Mutations in a minibinder against ribosomal silencing factor RsfS

The target was RsfS from Chlorobiaceae, a ribosomal silencing factor that keeps the two ribosomal subunits from joining. The site spanned a face of its beta sheet, an adjoining helical segment and nearby loops. The binder was a 74-residue minibinder with three helices. All structures and binding outcomes described here were computed by a model rather than measured.

Target sequence: MKSEHESNEAMVQEIEESELLAQRIAELALEKKCEVVKILDVRGLTSITDFFVIATADSERKAKASADHILDELRTEEGERPLHVEGLDSQHWILLDYVDVVVHLFLPDERRFYDLESLWSDAPTTLVG

Starting binder sequence: MEEEEEEEELIEELAKEVVEYLVEEPEDYEDILLIHLYKIAAKIGKEYGVNARKLFNKLEEYIEEMMEEREEEE

The two are predicted to dock like this:
């Protein structure tokens, strides 16, 4: 009985709102068929944000559609609005800054070139899909 | 060990020069975008052989310091 209570508490243990937001954003990116969607926990590694959500869109159109989907759904479901949106002109690297979560939507070449995952390789990383 | 200290000193020098270039006017602070900082750090990191993540973090730190200093110069 006690071990089951401790397991339940461990399963329910403190998932910060920023981590839940990152998970939701990753789900929204997958809904638009973004690829290699990862969540990087950068708490304590940088002062910019708590989490990165990094995803690949295989075309400019998919990158824009994915960004729009995330923006619309978060506004409707959570009332969340980004502080900044960057990169909408080129659509090769779109950044959505939700303060506690920064979303990076890359075309394949840009993701490979900038290689944020290697730069923060010490961040706990979750591959969502 | 000593090579890492030399890298950190170079990163600090590069970051100061970059921030001083980027922030010539008060409005320039508001125009600094994360993508631009990252692109700068990546390109300079490759050119000078320094860690781009450390350079990016130092740039962000100095931008905050520059903003605080200018607010105090009323």
């Amino acid at each position: 009985m006690k071990s089951e209570h401790e397991s339940n508490e461990a399963m329910v243990q403190e998932i910060e709102e920023s981590e839940l937001l990152a998970q939701r954003i990753a789900e929204l990116a997958l809904e638009k068929k973004c690829e290699v969607v990862k969540i990087l926990d950068v708490r304590g590694l940088t002062s910019i944000t708590d989490f990165f959500v990094i995803a690949t869109a295989d075309s400019e159109r998919k990158a824009k559609a994915s960004a729009d989907h995330i923006l619309d759904e978060l506004r409707t479901e959570e009332g969340e609005r980004p502080l900044h949106v960057e990169g909408l002109d080129s659509q090769h690297w779109i950044l959505l800054d939700y303060v506690d979560v920064v979303v990076h939507l890359f075309l394949p070449d840009e993701r490979r070139f900038y290689d944020l995952e290697s730069l923060w390789s010490d961040a706990p990383t979750t591959l969502v899909g | 060990m000593e090579e890492e200290e030399e890298e950190e000193e170079l990163i600090e020098e590069l970051a100061k020069e970059v921030v001083e270039y980027l922030v010539e006017e008060p409005e320039d602070y508001e125009d600094i975008l994360l993508i631009h900082l990252y692109k700068i750090a990546a390109k300079i990191g490759k050119e000078y052989g320094v860690n781009a993540r450390k350079l990016f973090n130092k740039l962000e730190e100095y931008i905050e310091e520059m903003m605080e200093e200018r607010e105090e110069e009323e």

Each trial mutated the best design so far, called the baseline, and was compared with it.

Trial 1, I35T/K39M/A42Y/R53Y, scored below the starting design. It changed three residues in the binder's second helix and one in its third, adding two large aromatic rings. Neither design could be placed reliably on the target, so contacts could not explain the difference. The starting design remained the baseline.

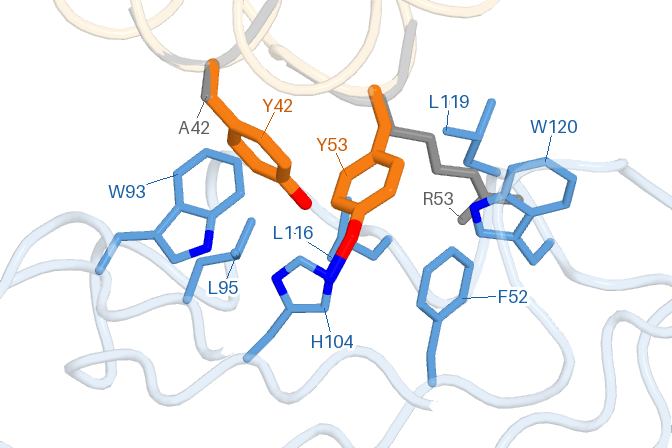
R53Y and A42Y near target Trp93, Leu116, Leu119 and Trp120, with the old binder laid onto the new pose, old side chains in gray, new ones in orange and target residues in blue. Only one of the repeated predictions is pictured each time, with dashes for its possible hydrogen bonds; only those that persist from model to model count as bonds in the text.

In trial 2, A52G/R53A was predicted to bind better. The binder now took up a defined position, with its Ala53 against target Trp120 and its Gly52 grazing target Leu119. Removing the long, charged arginine may have let the third helix approach these hydrophobic residues, although the two mutations were not tested separately. Both were carried forward.

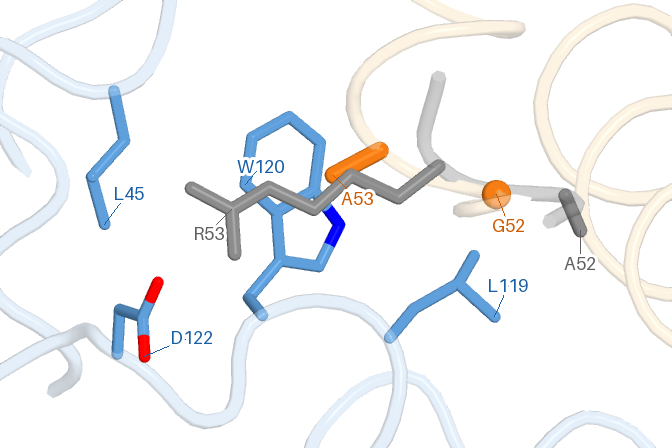
R53A and A52G beside target Leu45, Leu119, Trp120 and Asp122.

Trial 3 introduced K39R/A42N/K46E/A53S, a predicted loss. In the baseline, binder Lys39 lay against target Trp93 and Tyr114, Ala42 against target Tyr114 and Leu119, and Ala53 against target Trp120, while Lys46 brushed target Phe113. The variant had no dependable placement and was dropped. Making two alanine contacts more polar may have contributed, but so may either lysine replacement.

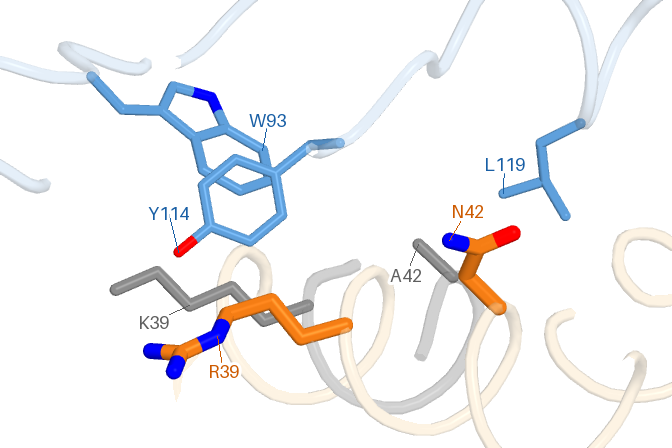
K39R and A42N with target Trp93, Tyr114 and Leu119.

The single mutation L34R in trial 4 was predicted to bind far worse. Binder Leu34 had rested on target Glu86 and Leu95 and hydrogen-bonded to Glu86 through its backbone. Arginine might have seemed a good partner for that glutamate, yet the binder lost its defined position. This suggested that leucine's hydrophobic fit on the sheet mattered more than a complementary charge, and leucine stayed.

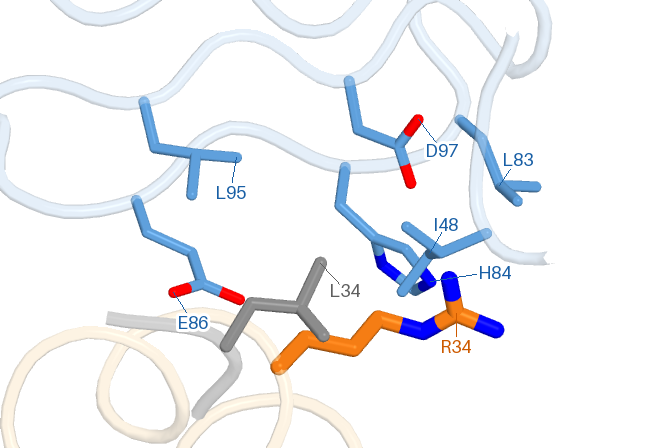
L34R, with the variant laid onto the earlier design's pose, near target His84, Glu86, Leu95 and Asp97.

Trial 5, K16E/L37I/K43E/E60R, was predicted to be tolerated, scoring about level with the baseline. Binder positions 16 and 37 had no consistent partner before or after. Glu43 kept the lysine's contact with target Tyr114 but not Phe113, and Arg60, like the glutamate, only grazed target Ile48. The three charge reversals probably had little net effect because they lay at or beyond the interface's edge. The baseline was unchanged.

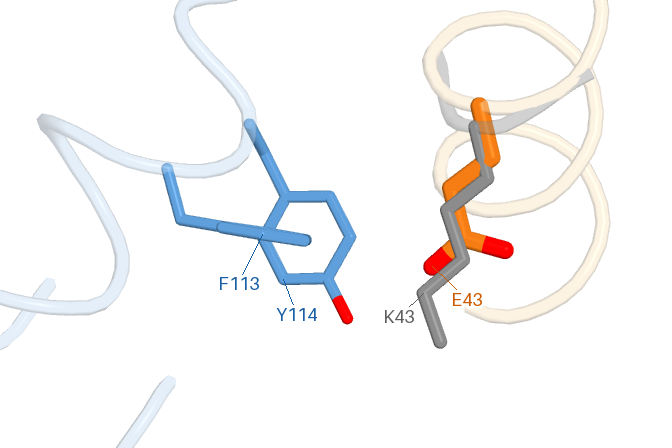
K43E next to target Phe113 and Tyr114.

With L33Q/K39R/A53E/F56M, trial 6 gave a large predicted loss. Binder Leu33 had touched target Glu86, Lys39 had lain along target Trp93 and Tyr114, and Ala53 and Phe56 had shared target Trp120, with Phe56 also reaching Ile48. No reliable complex emerged, and the set was discarded. A carboxylate beside Trp120 and the removal of an aromatic ring were plausible causes, though neither was isolated.

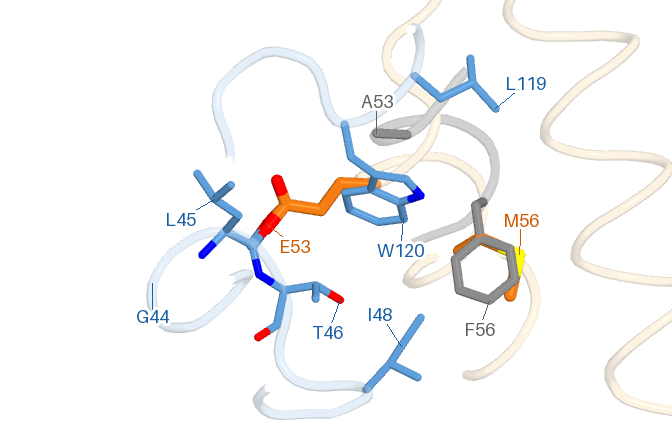
A53E and F56M near target Thr46, Ile48, Leu119 and Trp120.

Trial 7, L33T/A42S/G45K/F56Y, scored above the baseline. Two small hydroxyl-bearing residues added hydrogen bonds while staying packed against their partners: binder Thr33 to target Glu86, and binder Ser42 to the backbone of target Tyr114. Position 42 gave up target Leu119, which was now met by binder Ala41 and by Lys45, where glycine had offered nothing. Binder Tyr56 kept the contacts with target Ile48 and Trp120.

Elsewhere, binder Asn51 gained a hydrogen bond to target Asp122, the backbones of binder Ala53 and target Leu119 bonded, and binder Lys43 lost its packing against target Tyr114. The added polar bonds and coverage of Leu119 probably helped together. All four mutations entered the baseline.

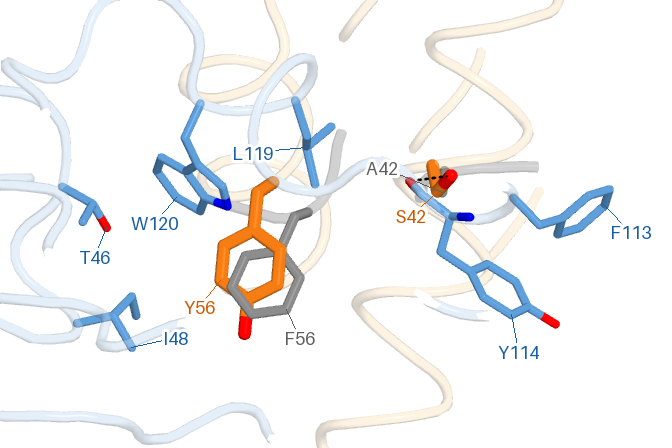
F56Y and A42S with target Ile48, Tyr114, Leu119 and Trp120.

In trial 8, I35N/A41G/K46M/A53E was predicted to be highly damaging. Binder Ile35 had sat among target Glu86, Trp93 and Leu95, Ala41 and Ala53 had met target Leu119 and Trp120, and Lys46 had bonded to the backbone of target Phe113. The variant could not be positioned with confidence and was set aside. Polar groups at 35 and 53 probably suited their hydrophobic surroundings poorly, and glycine may have loosened the second helix.

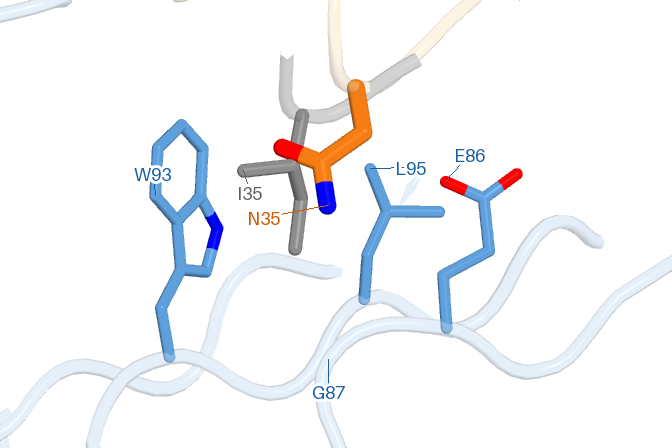
I35N beside target Glu86, Gly87, Trp93 and Leu95.

The trial 9 variant, L34W/Y38W/K45H/G52L, was expected to be a much weaker binder. Binder Leu34 and Tyr38 had both lain against the target's sheet around Leu95, while Lys45 and, lightly, Gly52 touched target Leu119. No settled binding mode remained. Crowding from two tryptophans and a leucine in place of glycine was one possible explanation. None of the mutations was kept.

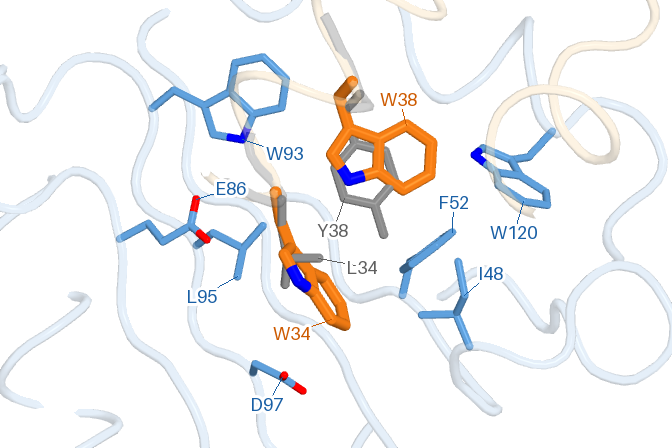
Y38W and L34W among target Phe52, Glu86, Trp93 and Leu95.

Trial 10, I35W/K45T/A53M/E60I, scored far below the baseline. Binder Ile35 had fitted against target Trp93 and Leu95, and Lys45, Ala53 and Glu60 against target Leu119, Trp120 and Ile48, respectively. The variant lacked a trustworthy placement and was rejected. Positions 35 and 53 stayed hydrophobic but grew, hinting that size and shape mattered as well as polarity.

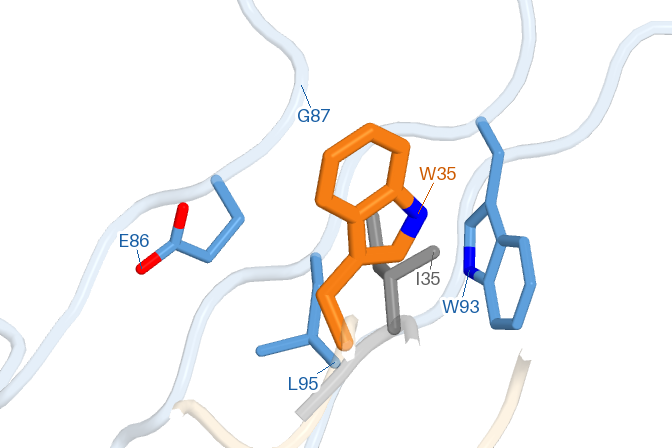
I35W with target Glu86, Gly87, Trp93 and Leu95.

For trial 11, L34K/K45L/A53L/Y56L was predicted to bind worse. Binder Lys34 kept the backbone bond to target Glu86, touched His84 and formed a salt bridge with Asp97, but left Leu95. The new leucine at binder position 45 added target Ser118, and the one at 53 added target Leu45 and Thr46. Binder Leu56 held target Ile48 but lost Trp120. The new contacts apparently did not make up for the lost hydrophobic packing, and the baseline stood.

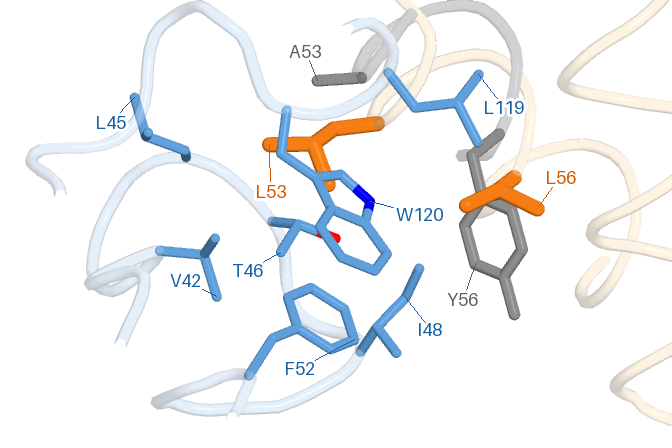
A53L and Y56L near target Leu45, Thr46, Ile48, Leu119 and Trp120.

Y38T alone, in trial 12, produced a predicted gain. Binder Tyr38, in the second helix, had contacted target Phe52, Trp93, Leu95, His104 and Leu116, whereas threonine retained only Trp93 and Leu116. The contacts alone did not explain the improvement. The ring may have been too bulky for the space, with the smaller residue letting the helix sit more comfortably. Thr38 was carried forward.

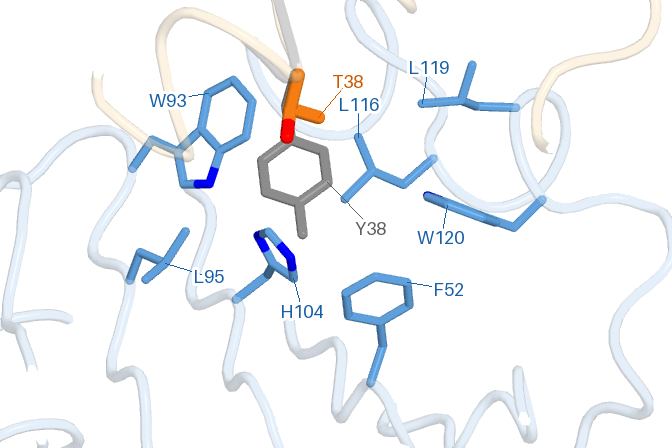
Y38T among target Phe52, Trp93, Leu95, His104 and Leu116.

Trial 13 combined I35V/S42G/Y56F/N57Q and was predicted to bind far worse. The mutations shortened the binder side chain facing target Trp93 and Leu95, removed the serine bonded to target Tyr114, and took the hydroxyl off ring 56. They also lengthened binder Asn57, which had hydrogen-bonded to target Thr46 and the backbone of target Leu45. Each change was chemically modest, but together they left no reliable complex in which to assign blame. The set was dropped.

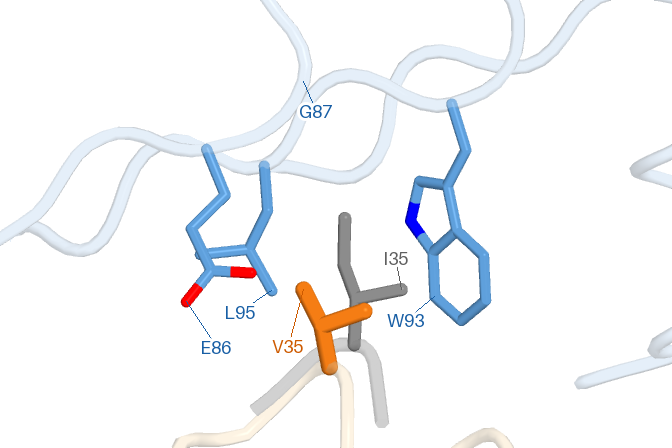
I35V next to target Glu86, Gly87, Trp93 and Leu95.

In trial 14, P26K/Y56F/E60K/I63V was predicted to be advantageous. Binder Lys60 rested against target Ile48, which the glutamate had only brushed. Phe56 kept target Ile48 and Trp120, so those contacts did not need the tyrosine's hydroxyl. Binder positions 26 and 63 stayed off the interface, and Leu34 lost a contact with target Asp97. Lysine's longer hydrocarbon stem, or added positive charge facing an acidic target, may have helped. All four mutations joined the baseline.

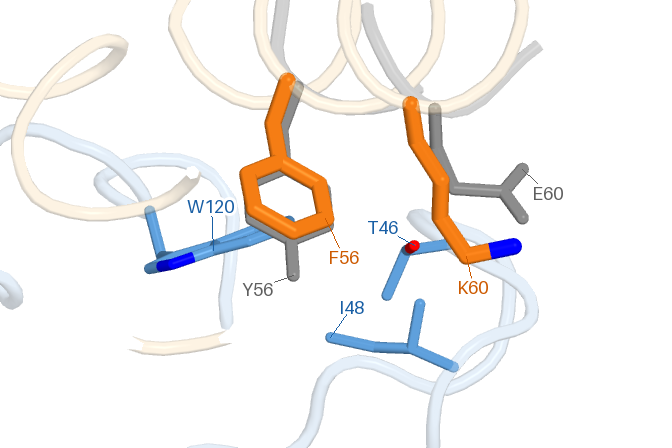
Y56F and E60K with target Thr46, Ile48 and Trp120.

Trial 15, T33N/S42N/K43V/N57Q, brought a large predicted loss. Binder Asn33 still touched target Glu86 but made no hydrogen bond, while Asn42 preserved the serine's interactions with target Tyr114. Binder Val43 lost light contacts with target Phe113 and Tyr114. Gln57 still bonded to target Thr46 but no longer packed against it, and exchanged target Leu45 for Ser47. The altered bonding at 33 and 57 was a plausible cause, and the variant was not adopted.

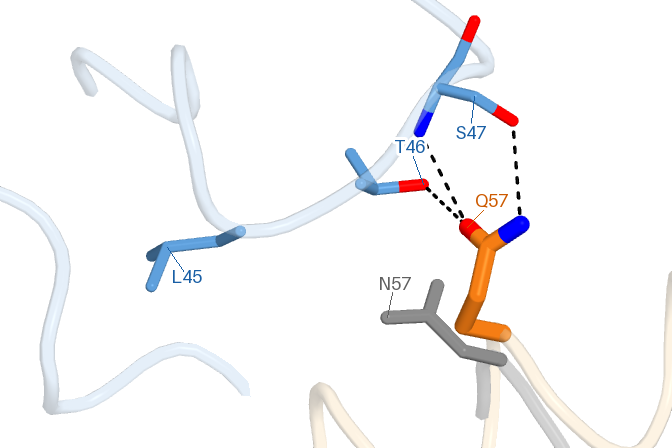
N57Q beside target Leu45, Thr46 and Ser47.

E64D/M67V in trial 16 scored about the same as the baseline. Both positions lay late in the binder's third helix and had no persistent contact with the target in either form, consistent with a neutral result. Neither mutation was retained.

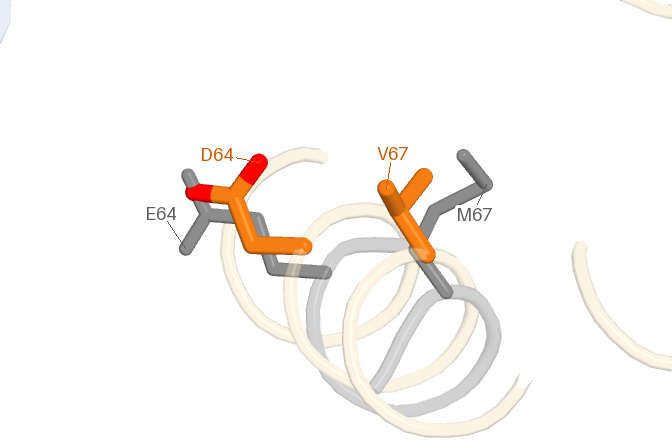
E64D and M67V, with no target residue near enough to be drawn.

The trial 17 variant, M1P/T33S/S42A/K45S, was expected to be a weaker binder. Binder Ser33 kept the hydrogen bond to target Glu86 but lost the packing; conversely, Ala42 still lay against target Tyr114 but lost the hydrogen bond. Binder Ser45 scarcely reached target Leu119, and position 1 remained outside the interface. The backbone bond between binder Ala53 and target Leu119, by then absent from the baseline, returned but apparently could not offset the trimmed side chains. The baseline was kept.

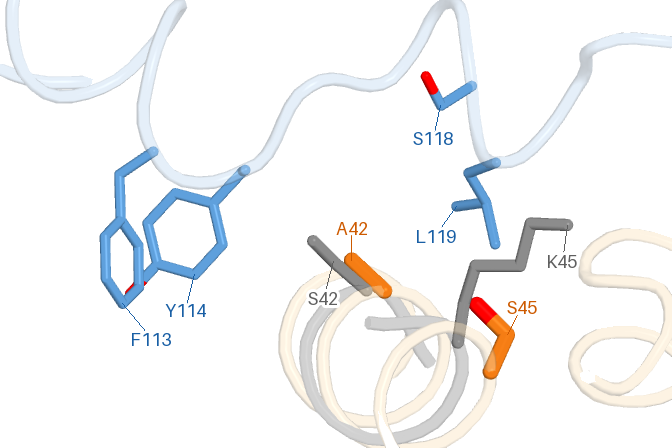
S42A and K45S with target Phe113, Tyr114, Ser118 and Leu119.

Trial 18, L34I/N51D/A53L/N57Q, was predicted to be severely damaging. Binder Leu34 had fitted against target Leu95 and Val102, Ala53 against target Trp120, and the two asparagines had bonded to target loops. The variant had no well-defined position and was discarded. Binder Asp51 may have repelled target Asp122, the asparagine's former partner, though the changes of shape at the other positions could also have contributed.

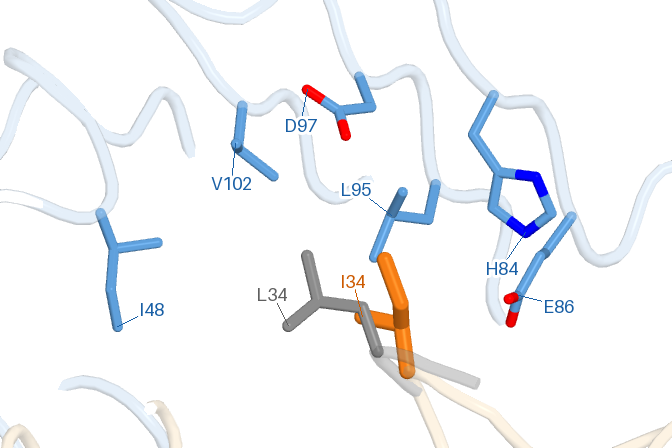
L34I near target Glu86, Leu95, Asp97 and Val102.

In trial 19, L34F/I35V/A41T/K46G scored far below the baseline. Binder Phe34 kept target Leu95 and reached Phe52 and His104 instead of Val102, while Val35 retained only target Trp93. Both backbone bonds to target Glu86 disappeared. Binder Thr41 still met target Leu119, but Gly46 lost the bond to target Phe113, and Ser42 no longer packed against target Tyr114. Losses along the second helix suggested that it had shifted, and these mutations were rejected.

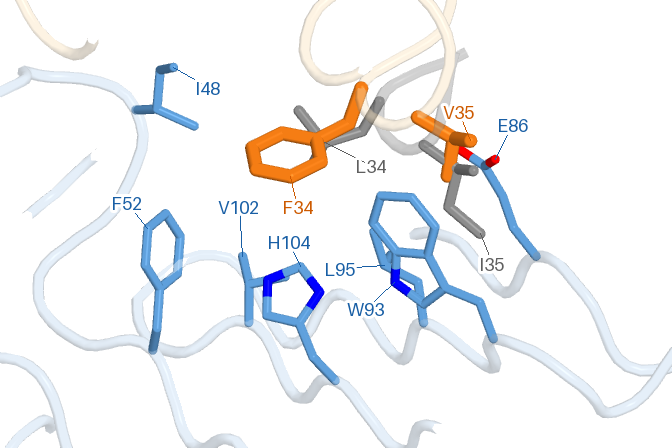
L34F and I35V among target Phe52, Glu86, Trp93, Leu95 and His104.

The best design overall came from trial 14 and was predicted to bind far better than the start, with a confidently modelled interface. It carried P26K/L33T/Y38T/A42S/G45K/A52G/R53A/E60K/I63V, position 56 having returned to phenylalanine.

Final binder sequence: MEEEEEEEELIEELAKEVVEYLVEEKEDYEDITLIHLTKIASKIKKEYGVNGAKLFNKLKEYVEEMMEEREEEE

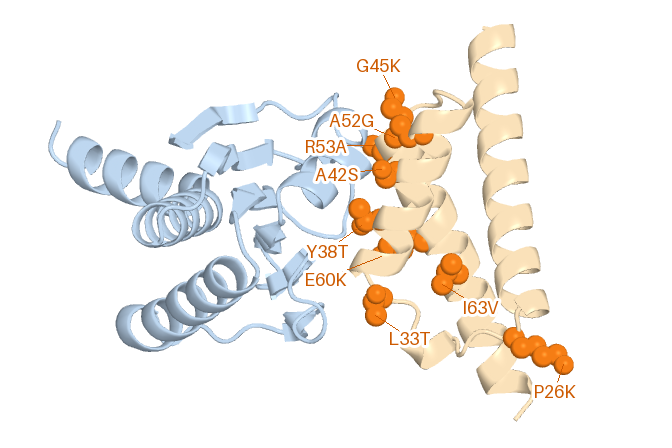
The whole final complex, with the target in pale blue, the binder in pale orange and side chains that differ from the start as orange spheres.

Against the target's sheet, the predictions favored medium-sized aliphatic residues, binder Leu34 and Ile35, covering target Trp93, Leu95 and Val102 while their backbones bonded to Glu86. Nearby they favored small hydroxyl-bearing residues: Thr33 bonding to target Glu86, Thr38 in place of a bulky ring, and Ser42 bonding to the backbone of target Tyr114. Binder Lys39 lay along target Trp93 and Tyr114, Ala41 and Lys45 covered target Leu119, and Lys46 reached the backbone of target Phe113.

On the third helix, the preferred arrangement was small residues at 52 and 53, an aromatic ring at 56 against target Ile48 and Trp120, and lysine at 60 beside Ile48. Binder Asn51 bonded to target Asp122, and Asn57 to target Leu45 and Thr46.

The clearest things to avoid, each isolated by a single mutation, were arginine at binder position 34 and tyrosine at 38. With less certainty, combined mutations argued against replacing Ile35, putting large or charged residues at 53, lengthening Asn57, or placing an acid opposite target Asp122. Overall, the predictions favored side chains that fitted closely and preserved the hydrogen bonds over those that simply touched more of the target.